# A minibinder against a response regulator receiver

The target is a response regulator receiver from Gammaproteobacteria.

Target sequence: MLEKMFEQAQNAYKPMNELLNLNTKVFEEMAEKQKTLVTEMMNDGMAFAKELGSQKDFSGVYQAQKSYMEGLQDKLVSASTDFYEMFTSTQEKAGEVIKSAATV

Starting binder sequence: MSEEEEELEEAEEEFEEAYERAEAAYERLKAAGKRLGEVLKNSSDVEEILEAFLNVTSSNGEYIRALREFVEAIEKIL

Computed backbone of the complex, before any changes:
Amino acid sequence: MLEKMFEQAQNAYKPMNELLNLNTKVFEEMAEKQKTLVTEMMNDGMAFAKELGSQKDFSGVYQAQKSYMEGLQDKLVSASTDFYEMFTSTQEKAGEVIKSAATV
Amino acid sequence: MSEEEEELEEAEEEFEEAYERAEAAYERLKAAGKRLGEVLKNSSDVEEILEAFLNVTSSNGEYIRALREFVEAIEKIL
């Protein structure tokens, strides 16, 4: 019993540290993507405000708003898709390590 | 009961509890990731996509904390 607990801890130590480091790196990449995305959305918002100020009629306003919303959506979907792919790959590895720690 | 035996018993308890917390945090993270995938496939709503993205970020932070605690519990046994 005591020997089995020690063996479980020994077997889990390196894989768990590896997962901790990997998930910390993923978290840092997520934060950078969020910062970039927010910055791009703010810049698009300012560009949209300038475009609105130059429009003379409802049709121009409608097209400016549509282009703005489509741009936001495209940026968000793209960033989220890239992250989702990296995340799923990482979590498959995490799930395998957690299962291994439970079965010594 | 000796101090060494009492400390080992506490370490075993912490190991089991930390393992359970890491497993639970992993399951929540997996669910959040699955939801993000479904939202990206099925939604054009910017607010819904952003919420799903941020939820994965939050769940990942909780998982990192649980993993750190588990590693610390392992270190007490080793």
């Amino acid at each position: 019993m005591l020997e089995k607990m020690f063996e479980q801890a020994q077997n889990a130590y390196k894989p768990m540290n590896e997962l901790l480091n990997l998930n910390t790196k993923v978290f840092e990449e997520m934060a950078e993507k969020q910062k970039t995305l927010v910055t791009e959305m703010m810049n698009d918002g300012m560009a949209f405000a300038k475009e609105l100020g130059s429009q003379k009629d409802f049709s121009g306003v409608y097209q400016a708003q549509k282009s703005y919303m489509e741009g936001l959506q495209d940026k968000l979907v793209s960033a989220s898709t890239d992250f989702y792919e990296m995340f799923t790959s990482t979590q498959e590895k995490a799930g395998e390590v957690i299962k291994s720690a439970a079965t010594v | 009961m000796s101090e060494e035996e009492e400390e080992l018993e506490e370490a075993e308890e912490e190991f089991e509890e930390a393992y359970e917390r890491a497993e639970a945090a992993y399951e929540r993270l997996k669910a959040a990731g699955k939801r993000l995938g479904e939202v990206l496939k099925n939604s054009s709503d910017v607010e819904e996509i952003l919420e799903a993205f941020l939820n994965v970020t939050s769940s990942n932070g909780e998982y990192i904390r649980a993993l750190r605690e588990f590693v610390e519990a392992i270190e007490k046994i080793l």

All structures and effects on binding described here are computed, and none has been measured.

## Opposite target F87 and Q34

The first trial, L29Y in the binder's first helix, is predicted to stabilize the complex greatly. The leucine lies against target F87 and Q91, whereas the tyrosine keeps only F87. Elsewhere, the backbone of binder S44 gains a hydrogen bond to target Q73, while binder Y26 loses one to the backbone of target Q91. An aromatic ring may suit F87 better than an aliphatic chain does, though the wider rearrangement could also contribute. L29Y is carried forward.

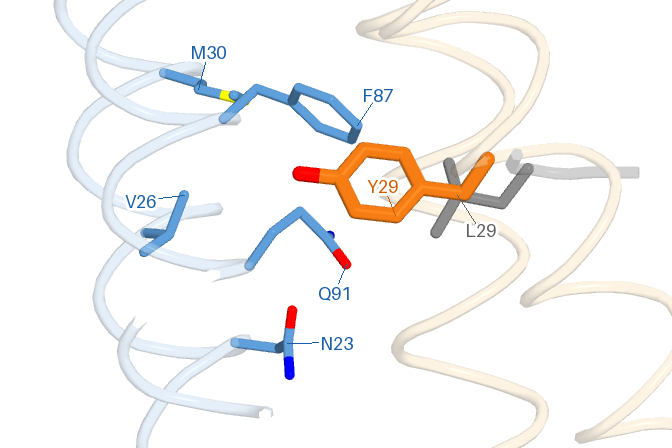
L29Y, with the old side chain in gray, the new one in orange, and target N23, V26, M30, F87 and Q91 in blue. Dashes in these pictures mark polar contacts in a single prediction; a bond that most other predictions lack is treated as absent in the text.

At the same position, Y29M is predicted to destabilize the complex relative to the best design so far. Methionine reaches both target F87 and Q91, and the hydrogen bond from binder Y26 returns. Recovering these contacts apparently does not make up for trading a rigid ring for a flexible chain, so tyrosine stays.

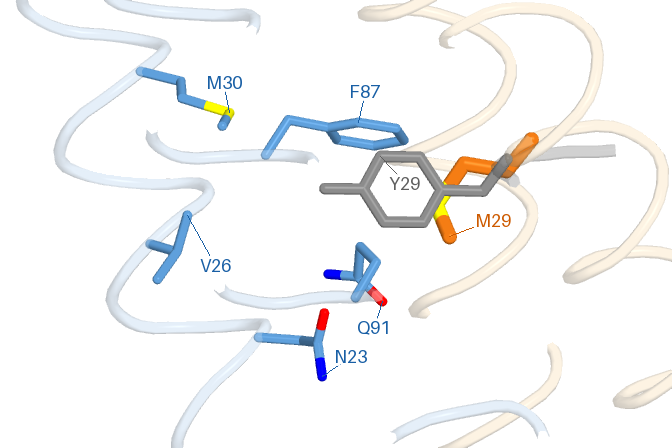
Y29M, shown with target N23, V26, M30, F87 and Q91.

In the second helix, T57N leaves predicted stability about the same. Threonine rests against target Q34 and F83; asparagine forms a hydrogen bond with Q34 but leaves F83. The polar gain may simply offset the lost packing, and the substitution is not kept.

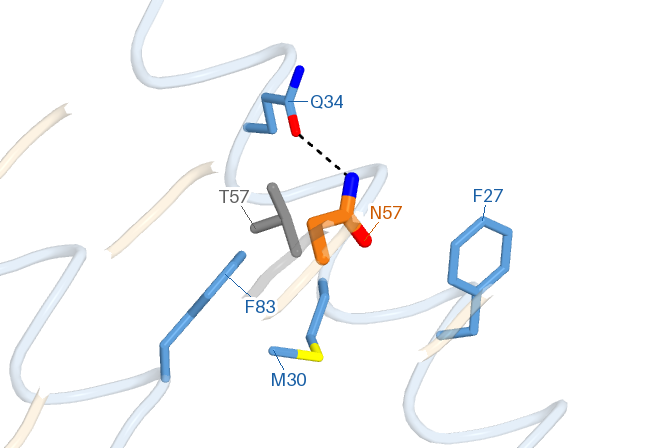
T57N beside target F27, M30, Q34 and F83.

Y29I is predicted to destabilize the complex greatly. Isoleucine still touches target F87, but binder F53 loses target L37 and A79, and binder T57 loses target F83. With leucine, methionine and isoleucine all falling short of tyrosine, hydrophobicity alone seems insufficient here, and a broad, flat side chain is probably the better fit.

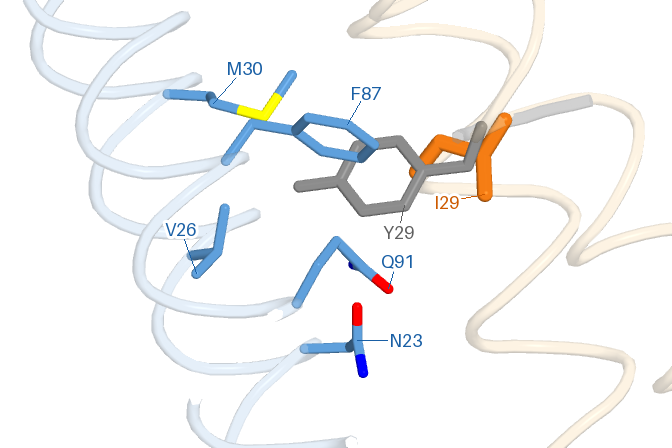
Y29I, with target N23, V26, M30, F87 and Q91 around it.

## Around the binder's turn and C-terminus

The paired substitutions V46I/F53Y, early in the second helix, make little difference to predicted stability. Isoleucine meets target Q73 just as valine does. At binder position 53, tyrosine retains target L37, S80 and F83 but gives up Q34, L76 and A79. The trial cannot distinguish two neutral changes from two that cancel, and the pair is set aside.

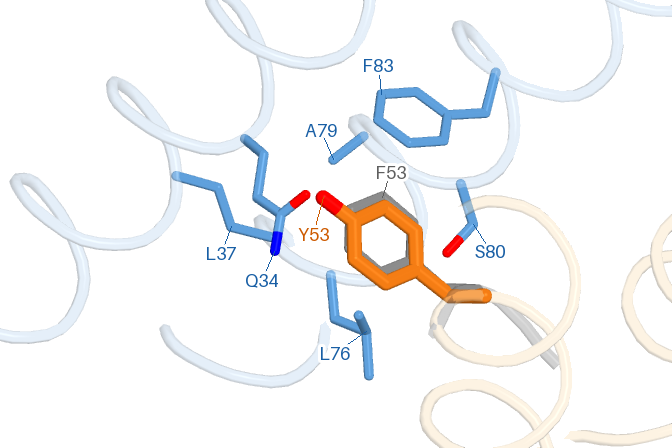
F53Y among target Q34, L37, L76, A79, S80 and F83.

At the binder's C-terminus, L78Q is predicted to destabilize the complex. Leucine covers target A9, Q10 and Y13, while glutamine only grazes F6, Q10 and Y13. Binder I74 also loses target M16. A polar amide is probably a poor cover for this largely nonpolar patch, and leucine is retained.

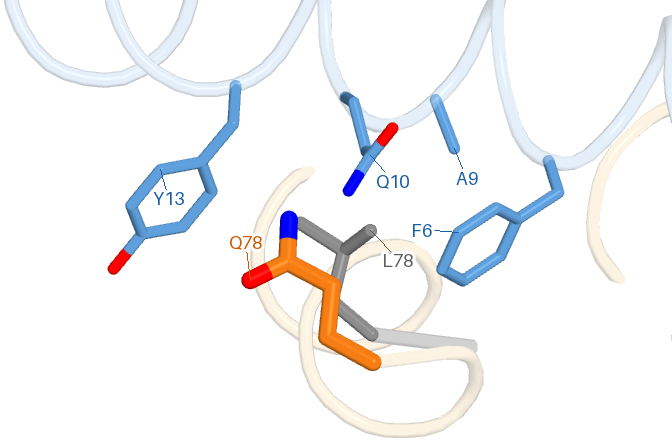
L78Q next to target F6, A9, Q10 and Y13.

G37F, in the first helix, is predicted neither to stabilize nor to destabilize the complex appreciably. Glycine scarcely reaches target Y84, whereas phenylalanine settles against it, and binder L36 and L40 pick up target S80 and V77, respectively. The contacts do not explain why this extra packing brings no benefit. Glycine stays.

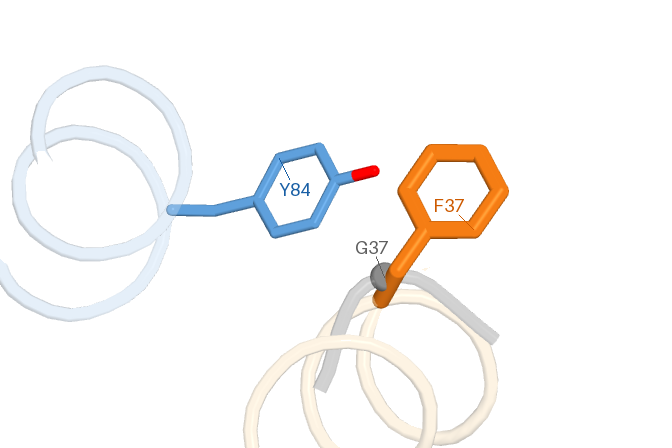
G37F and target Y84.

One helical turn along, L40T has essentially no effect on predicted stability and is not adopted. Both side chains touch target S80, a small polar residue that seems to accept either neighbor. The backbone hydrogen bond from binder S44 to target Q73 disappears, perhaps offset by new contacts such as binder L36 with target F83.

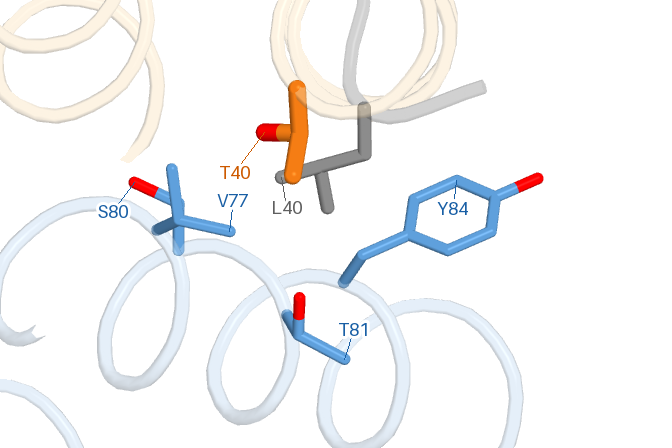
L40T, shown with target V77, S80, T81 and Y84.

## The middle and ends of the helical face

With T57L, the modelled complex is about as stable as the best design so far. Leucine preserves the threonine's contacts with target Q34 and F83 and adds M30. Since threonine, asparagine and leucine fare alike, this mixed polar and nonpolar site appears tolerant. Threonine remains.

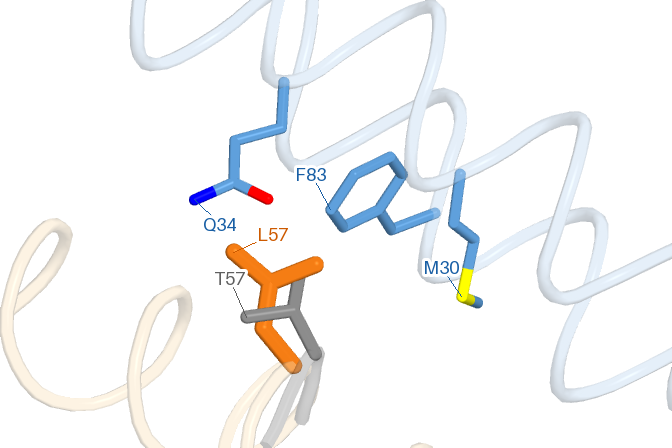
L57 replacing T57 (T57L), beside target M30, Q34 and F83.

F15A, in the first helix, is predicted to destabilize the complex. The phenylalanine ring lies across target Q8 and A9, while alanine makes no lasting contact with the target. Binder I74 also loses target A12 and M16, so the ring may both cover target surface and support the neighboring helix. Phenylalanine is kept.

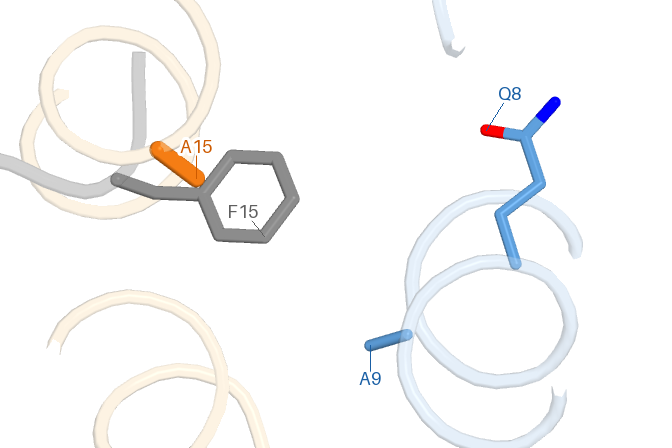
F15A opposite target Q8 and A9.

Just after the binder's turn, V46L produces no clear change in predicted stability and is left out. Leucine contacts target Q73 as valine does, although the backbone of binder S44 loses its hydrogen bond to that residue. As with L40T, this bond appears dispensable.

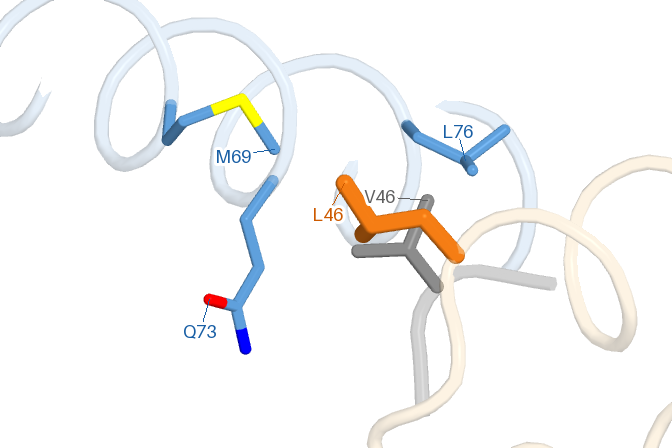
V46L near target M69, Q73 and L76.

For L78Y, the prediction is a large destabilization of the complex. Tyrosine holds on to target Q10 but loses the leucine's contacts with A9 and Y13, and more distant contacts shift too, with binder T57 leaving target F83. Taken with L78Q, this suggests that the site prefers a compact aliphatic group to either an amide or a bulky ring. Leucine stays.

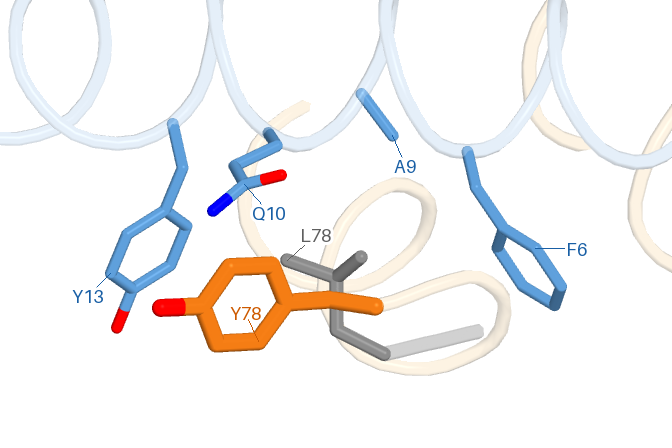
L78Y, with target F6, A9, Q10 and Y13.

## Along target M16 to M30

G61Q, midway along the second helix, leaves predicted stability much as it is. Glutamine makes a definite contact with target F27, which glycine only brushes. Meanwhile, binder F53 exchanges target L37, A79 and F83 for M30, so the local gain may be paid for elsewhere. The substitution is not retained.

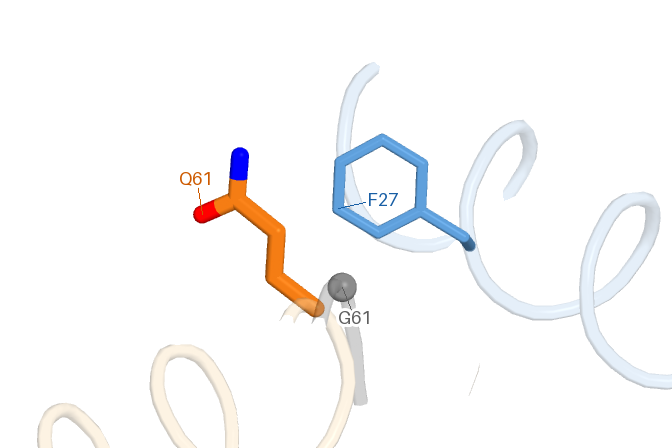
G61Q alongside target F27.

Farther down that helix, F70S is predicted to be roughly neutral for the complex and is not kept. Serine still touches target M16 despite being much smaller than phenylalanine. Binder Y19 now reaches M16 as well, which may compensate for the missing ring.

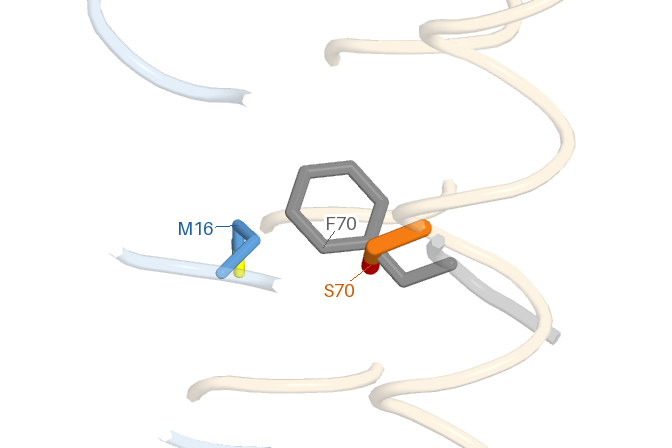
F70S facing target M16.

N60Q, in the middle of the second helix, is predicted to stabilize the complex. Asparagine contacts target F27 and M30, whereas glutamine spans F27 and F83. Its extra methylene plausibly lets the same amide chemistry reach between the aromatic rings. Binder V56 also gains target F83 and binder Y63 gains target I98, although binder F53 loses target L37 and A79. N60Q joins L29Y in the best design so far.

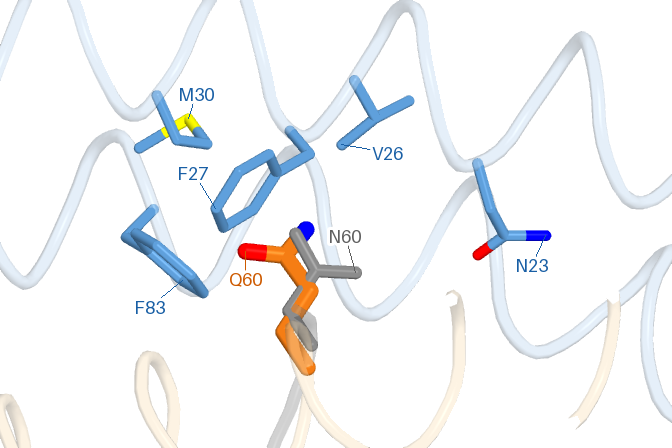
N60Q among target N23, V26, F27, M30 and F83.

On this new background, R68L does not appreciably alter predicted stability. Arginine and leucine both lean on target L20, suggesting that the arginine's aliphatic stem already supplies what that contact needs. Arginine remains.

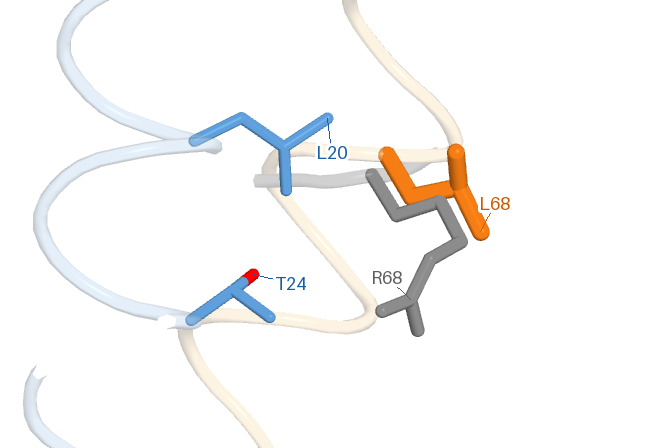
R68L beside target L20 and T24.

## The first helix and the patch around target L76

Y26Q, in the first helix, gives a complex of about the same predicted stability. Tyrosine lies over target A94, G95 and I98, while glutamine has no persistent target partner, and binder V56 loses target F83. The contacts do not explain why these losses cost so little. Tyrosine is retained.

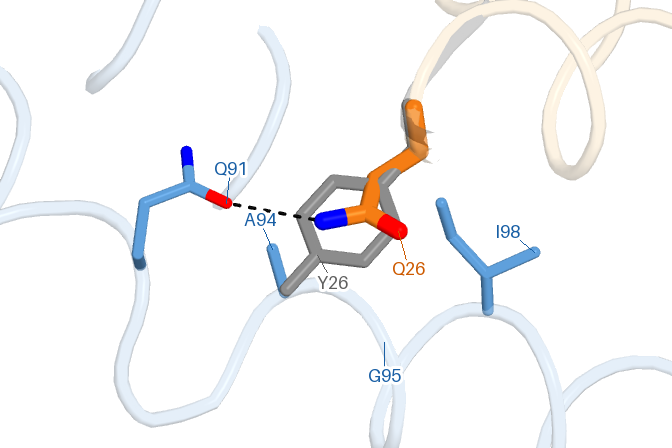
Y26Q, shown with target Q91, A94, G95 and I98.

Together, L50M/F53Y in the second helix are predicted to stabilize the complex. Methionine keeps the leucine's contact with target L76 and extends to M41. Tyrosine keeps target Q34 and S80, leaves F83, and adds L37, L76 and A79. The longer side chains may fill this mostly hydrophobic patch better as a pair. Neither can take the credit alone, since the earlier, neutral trial containing F53Y has a different partner substitution and background. Both are carried forward.

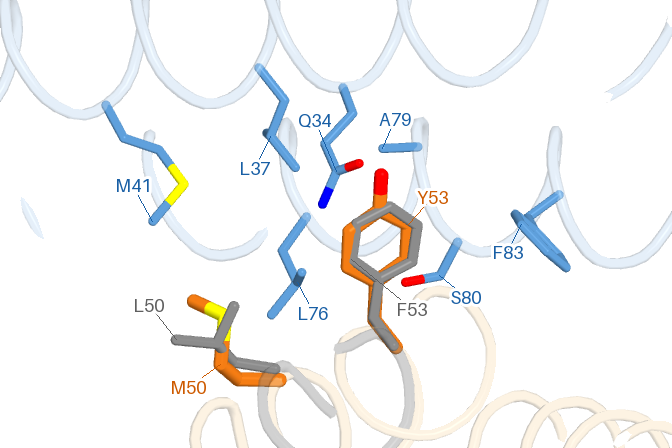
L50M/F53Y amid target Q34, L37, M41, L76, A79, S80 and F83.

Near the binder's N-terminus, E9L leaves predicted stability essentially unchanged. Neither glutamate nor leucine maintains contact with the target, so the added hydrophobic surface presumably has nothing to bury itself against. Glutamate stays.

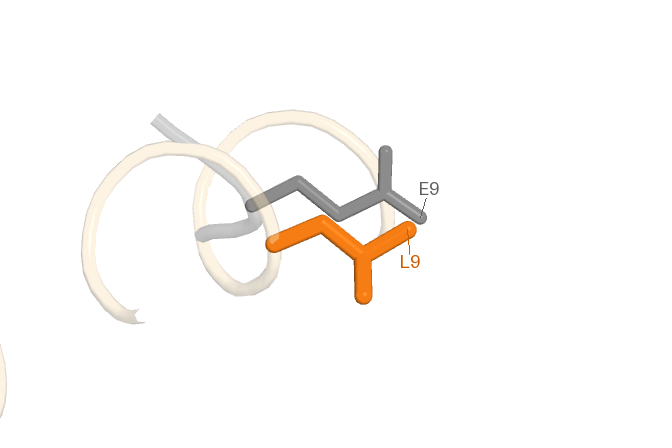
E9L, with no target residue close enough to be drawn.

## What this target wants from a binder

The best design overall carries L29Y/L50M/F53Y/N60Q. It is predicted to form a far more stable complex than the starting design, and its interface is modelled with confidence.

Final binder sequence: MSEEEEELEEAEEEFEEAYERAEAAYERYKAAGKRLGEVLKNSSDVEEIMEAYLNVTSSQGEYIRALREFVEAIEKIL

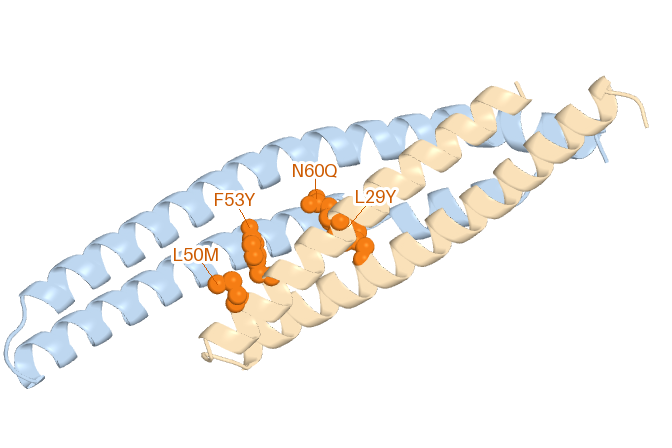
The whole final complex, with the target in pale blue, the binder in pale orange, and the side chains changed by L29Y/L50M/F53Y/N60Q as orange spheres.

The predictions favor a long, mostly hydrophobic face spread over both binder helices. At one end, they favor binder F15 over target M5 and A9, and a compact aliphatic residue, binder L78, against target F6, A9, Q10 and Y13. Toward the middle, they favor tyrosine at binder position 29 beside target F87, and glutamine at 60, long enough to span target F27 and F83. Near the turn, they favor binder M50 and Y53 together, against the patch formed by target L37, M41, L76 and A79.

Binder I64, L67, V71, I74 and I77 continue the nonpolar face, and binder E75 forms a hydrogen bond with target Y13, but no trial tests these positions. Binder positions 26, 37, 40, 46, 57, 61, 68 and 70 tolerate the alternatives tried without a predicted gain.

The predictions argue against an aliphatic residue at binder position 29, truncation to alanine at 15, and an amide or bulky ring at 78. They also give little reason to pursue an extra contact or hydrogen bond for its own sake: the size and shape of the side chains at a few sensitive positions appear to matter more.